# Substitutions in an antibody Fv against the LECRK4 lectin domain

## The sequences and the site

The target was the bulb-type lectin domain of LECRK4, a G-type lectin S-receptor-like serine/threonine-protein kinase from rice (Oryza sativa subsp. indica).

Target sequence: QNISLGTSLTTQGPNNAWLSPSGDFAFGFRPIDGNSSFYLLAIWFNKISDKTATWYAKTSEQEPQPIQVPSGSILQFTSTGVLSLRDPTNREVWNPGATGAPYASMLDTGNFVIAAAGGSTISWETF

Starting antibody Fv: VH: QVQLVQSGAEVKKPGASVKVSCKGSGYTFTSNYIHWVRQAPGQRLEWIGEIFPEYGTTKYNQKFKGRVTLTVDISASTAYMELSSLRSEDTAVYYCAREVYGSSGTPFLDIWGQGTLVTVSS VL: DVVMTQSPLSLPVTPGEPASISCRSSQSLYLYGYGSYLNWYLQKPGQSPQLLIYGASNRASGVPDRFSGSGSGTDFTLKISRVEAEDVGVYYCMQMFYLPFTFGQGTKVEIK

Residues are numbered sequentially along each chain, not by an antibody convention, and binder residues are marked heavy or light. All structures and binding outcomes here were computed, with no affinity measurements behind them.

The site consisted mostly of loops. In the starting model, heavy CDR-H2 lay against target Q12, G13 and P14, while CDR-H3 reached target P70, S71, P88 and R91. Light CDR-L3 met target N35, S36 and F38, and CDR-L1 touched target F38, E61, Q68, P70 and D87. Each mutant was made from the best design so far and compared with it.

## Light Y34D and light F101H

Light Y34 rested against target P70 and D87 and hydrogen-bonded to D87, while light F101 only grazed target S37. Replacing them with aspartate and histidine gave a poorer predicted binder, and neither substitution was kept.

The mutant could not be placed reliably on the target. An aspartate near target D87 may have traded a hydrogen bond for charge repulsion, but the histidine could also have contributed.

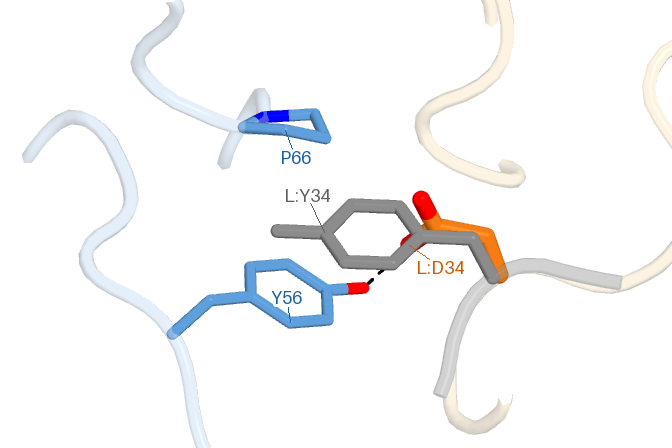
Light Y34D with the old binder laid onto the new pose, showing the old side chain in gray, the new one in orange, and target Y56 and P66 in blue. Here and below, any dashes link polar atoms that lie close in one sampled model; the description keeps to bonds found in a majority of the models.

## Heavy Y101F

Heavy Y101 lay against target P70 and P88 and hydrogen-bonded to the backbone of target S71. With phenylalanine there, predicted binding was probably reduced, so the starting design stayed.

The modelled pose was uncertain. Phenylalanine is tyrosine without the hydroxyl, so losing the bond to S71 may have mattered in this background.

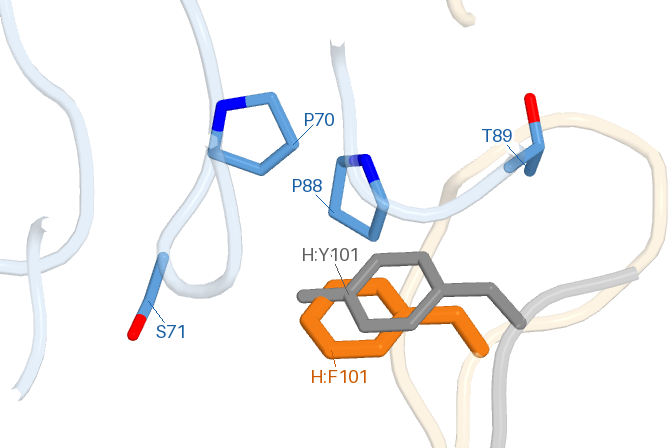
Heavy Y101F with target P70, S71, P88 and T89.

## Light Y32I

Isoleucine replaced light Y32, which touched target E61 and hydrogen-bonded to it. Predicted binding was essentially unchanged, and the substitution was not adopted.

The isoleucine found no lasting contact, and light Y34 stopped packing against target D87. The bond to E61 apparently contributed little, as is common for exposed polar groups that water can satisfy equally well.

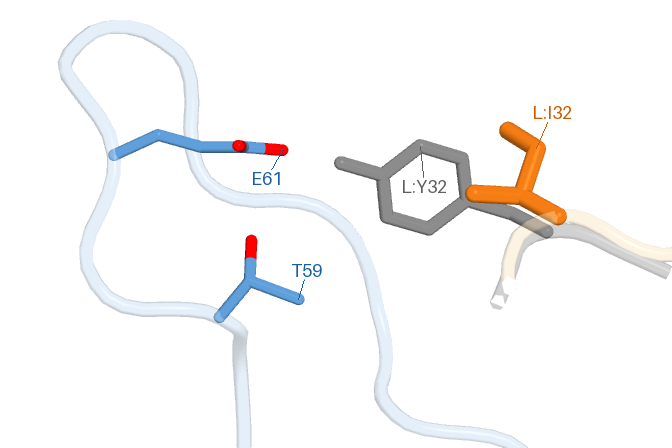
Light Y32I with target T59 and E61.

## Heavy F52T and light Y32K

Heavy F52, which leaned on target Q12, became threonine, and light Y32, the partner of target E61, became lysine. The pair reduced predicted binding and was dropped.

No dependable pose emerged, so there was no evidence of a salt bridge from the lysine to E61. Since light Y32 had tolerated isoleucine, losing the ring over Q12 was a plausible cause, although lysine may have carried its own cost.

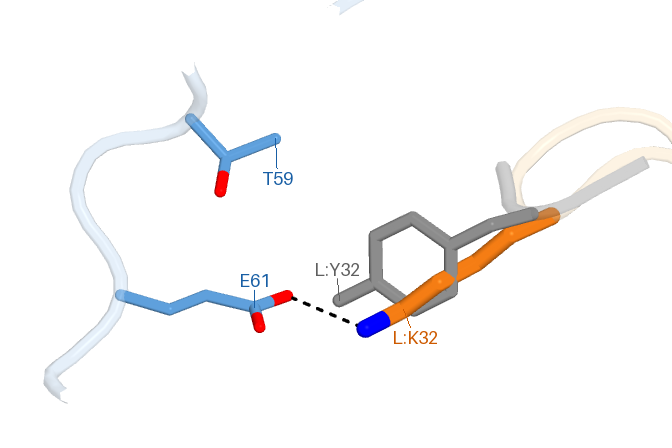
Light Y32K with target T59 and E61.

## Heavy Y55D and heavy Y101F

Heavy Y55 covered target Q12, G13 and P14, and heavy Y101 contacted target P70, S71 and P88. The mutant with aspartate and phenylalanine at these positions was a poorer predicted binder, leaving the starting design in place.

Its placement was too uncertain to assign contacts. A short, charged aspartate would be a weak substitute for a ring lying over glycine and proline, but its effect could not be separated from that of heavy Y101F.

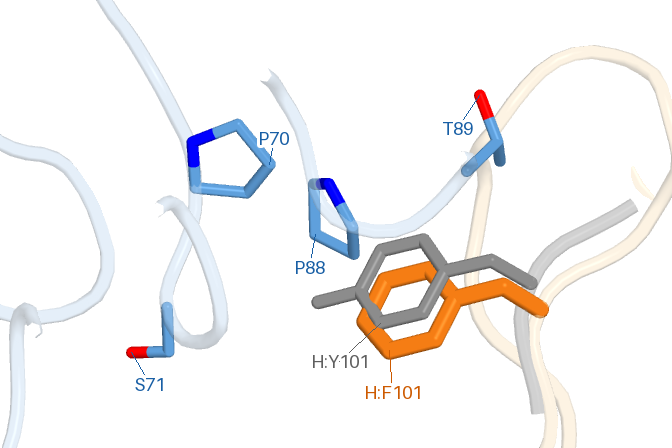
Heavy Y101F shown with target P70, S71, P88 and T89.

## Light Y32G and light F101H

Glycine replaced light Y32 beside target E61, and histidine replaced light F101 at the edge of target S37. Predicted binding was reduced, and the mutant was set aside.

The model settled on no trustworthy pose. Glycine may have loosened CDR-L1, or the more polar histidine may have disturbed CDR-L3. Both mutants containing light F101H had fared poorly, but neither isolated it.

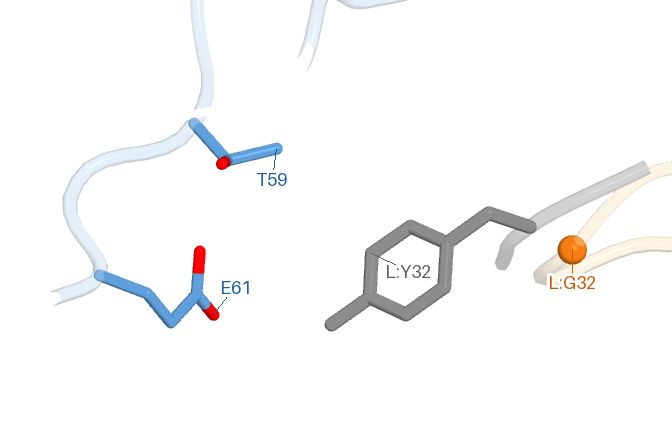
Light Y32G with target T59 and E61.

## Heavy Y55F

This substitution removed the hydroxyl from heavy Y55, the ring lying over target Q12, G13 and P14. Predicted binding improved, and the mutant became the best design so far.

Phenylalanine covered the same residues, suggesting that this patch suited a plain ring, with no hydroxyl to strip of water. Elsewhere, heavy Y101 lost contact with target P70, and light Y32 lost its hydrogen bond to target E61. The contacts alone did not explain the gain.

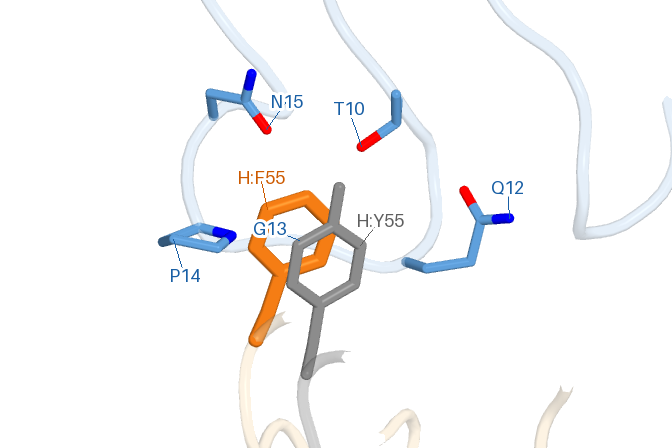
Heavy Y55F with target T10, Q12, G13, P14 and N15.

## Light F97L

Light F97 sat against target F38 and was changed to leucine. The result was a better predicted binder, and the substitution was carried forward with heavy Y55F.

Leucine still touched F38, and its backbone now hydrogen-bonded to target S37, including to the serine's backbone. Light Y98 shifted from target N35 to F38, light F101 settled against S37, and light Y37 left F38. The smaller hydrophobic side chain probably let CDR-L3 fit more closely along this target loop.

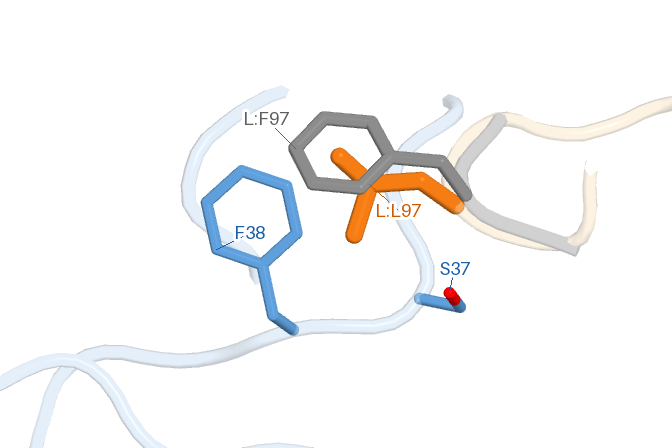
Light F97L with target S37 and F38.

## Heavy Y33D and heavy Y101F

In the best design so far, heavy Y33 rested on target Q12, while heavy Y101 touched target S71 and P88 and hydrogen-bonded to the S71 backbone. Changing them to aspartate and phenylalanine improved predicted binding, and both substitutions were kept.

Heavy D33 hydrogen-bonded to Q12, and heavy F101 stayed against S71 and P88 without the old hydrogen bond. Heavy F55 lost contact with Q12, and light L97 kept only its backbone-to-backbone link to target S37.

A carboxylate is a good acceptor for a glutamine amide, which may explain the gain. However, heavy Y33D was never tested alone, and heavy Y101F had been tested alone only in the starting background, so the credit belonged to the pair.

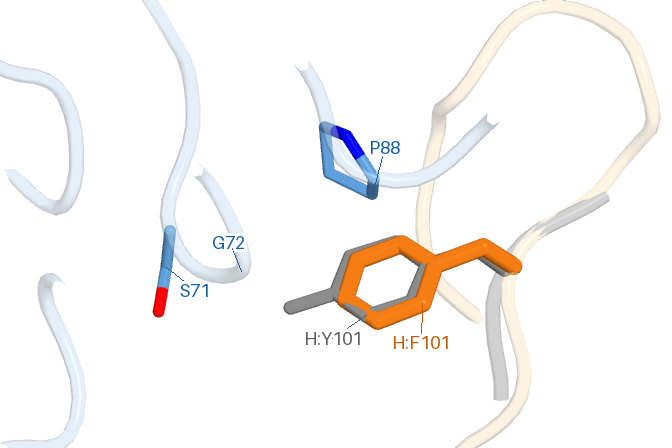
Heavy Y101F with target S71, G72 and P88.

## Light L99T

Light L99 was hydrogen-bonded to target N35, backbone to backbone. Threonine left predicted binding about the same and was not retained.

The backbone bond survived, and threonine added its own bond to the N35 backbone. Meanwhile, heavy K59 lost a hydrogen bond to target Y39, and light F101 came away from target S37. The gain and losses may have cancelled.

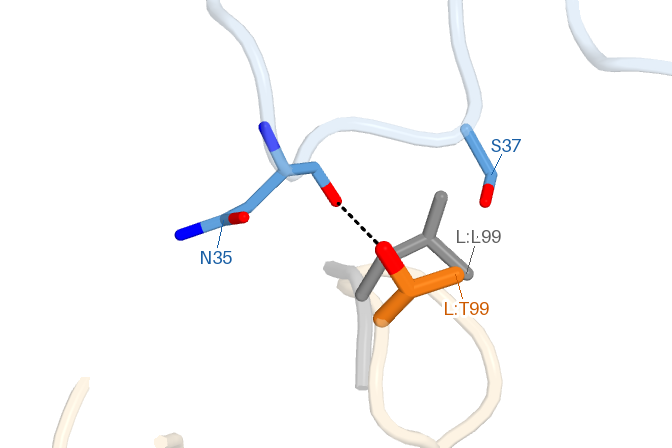
Light L99T with target N35 and S37.

## Light Y32I in the updated background

By this stage, light Y32 had no persistent contact with the target. Exchanging it for isoleucine again made no appreciable difference to predicted binding, so tyrosine stayed.

Isoleucine also found no partner, although the backbone of heavy S104 gained a hydrogen bond to target R91. Light position 32 appeared to be peripheral.

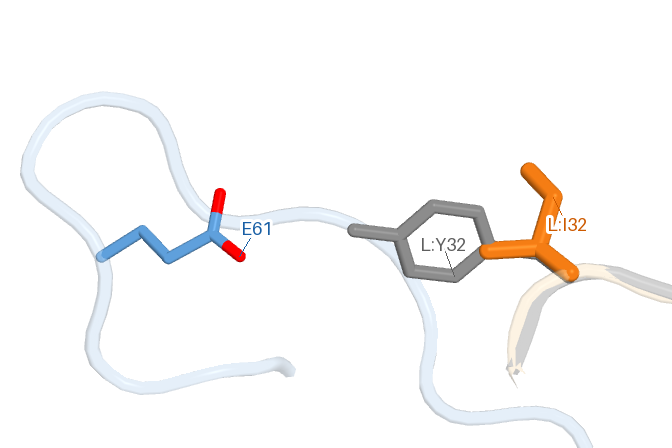
Light Y32I with target E61.

## Heavy T57Q

Heavy T57, which hydrogen-bonded to the backbone of target Q12, became glutamine. This mutant was a poorer predicted binder and was discarded.

Glutamine touched Q12 without making the bond, probably because its polar group sat too far out. Heavy F55 regained Q12, and light L97 regained a bond to target S37, while heavy K59 lost its bond to target Y39 and light L31 left target P70. Added packing apparently could not replace a well-placed hydroxyl.

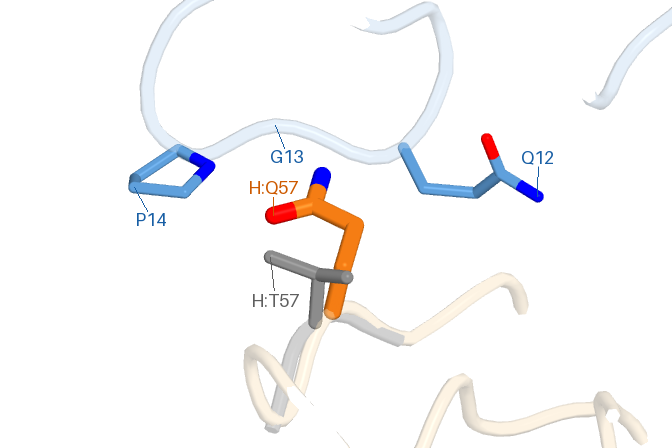
Heavy T57Q with target Q12, G13 and P14.

## Heavy E99R and light Y37F

Heavy E99 had no stable target contact, and light Y37 only brushed target P70. With arginine and phenylalanine in their places, predicted binding was greatly reduced, and neither was kept.

Heavy R99 scarcely reached target S71, and light F37 lay against target F38. Heavy F55, heavy F101 and light Y32 picked up target Q12, P70 and E61, respectively. However, light L31 left P70, and light Y34 lost both its packing and its hydrogen bond with target D87. Reversing a charge at the base of CDR-H3, removing the tyrosine hydroxyl, or both may have rearranged the loops.

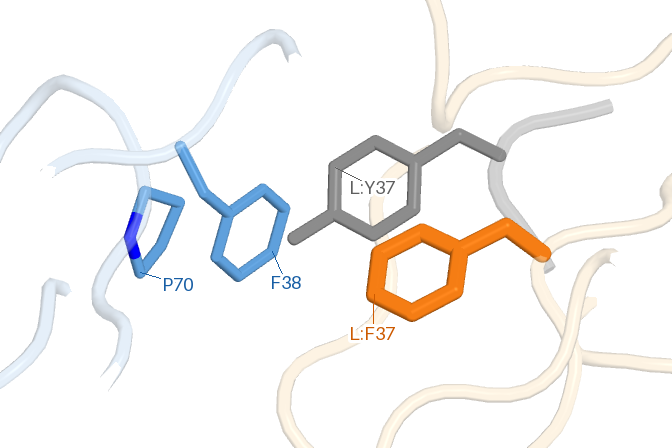
Light Y37F with target F38 and P70.

## Heavy S103D

Aspartate replaced heavy S103, which made glancing contact with target T89. Predicted binding was effectively unchanged, and serine was retained.

The aspartate touched T89 just as faintly, while heavy F55 gained target Q12 and light L31 lost target P70. The new charge probably remained in solvent.

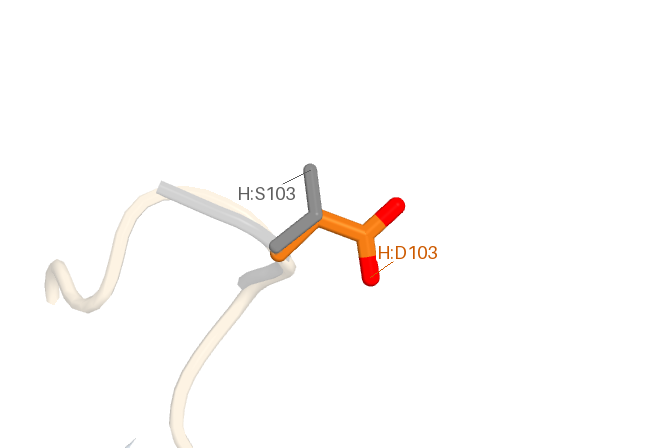
Heavy S103D, with no target residue close enough to be drawn.

## The final design

The best design overall carried heavy Y33D, Y55F and Y101F together with light F97L. It was a far better predicted binder than the start, and its interface was modelled with moderate confidence.

Final sequence: VH: QVQLVQSGAEVKKPGASVKVSCKGSGYTFTSNDIHWVRQAPGQRLEWIGEIFPEFGTTKYNQKFKGRVTLTVDISASTAYMELSSLRSEDTAVYYCAREVFGSSGTPFLDIWGQGTLVTVSS VL: DVVMTQSPLSLPVTPGEPASISCRSSQSLYLYGYGSYLNWYLQKPGQSPQLLIYGASNRASGVPDRFSGSGSGTDFTLKISRVEAEDVGVYYCMQMLYLPFTFGQGTKVEIK

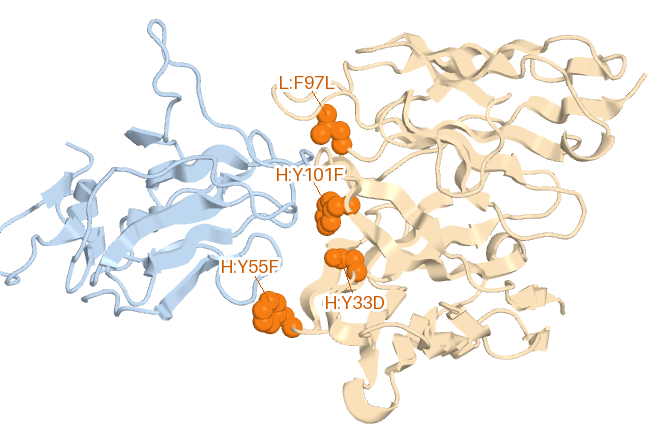
The whole final complex, with the target in pale blue, the binder in pale orange and side chains that differ from the start as orange spheres.

## What this target wanted from a binder

Around target Q12 to P14, the predictions favored rings flanked by short polar side chains. Heavy F55 covered G13 and P14, heavy F52 lay against Q12, and heavy D33 and T57 hydrogen-bonded to that glutamine.

Along target N35 to Y39, they favored leucine over phenylalanine at light 97, with backbone hydrogen bonds from light L97 and L99. Light L31, L97 and Y98 surrounded target F38, light F101 met S37, and heavy K59 bonded to Y39. The remaining loops took aromatics: light Y34 against target P70 and bonded to D87, and heavy F101, favored in company with heavy D33, against target S71 and P88.

The predictions disfavored lengthening heavy T57 to glutamine. They also disfavored the paired substitutions that removed the ring at heavy 52, heavy 55 or light 34, or put histidine at light 101, and above all heavy E99R with light Y37F. Light Y32I, light L99T and heavy S103D were tolerated but brought no predicted gain.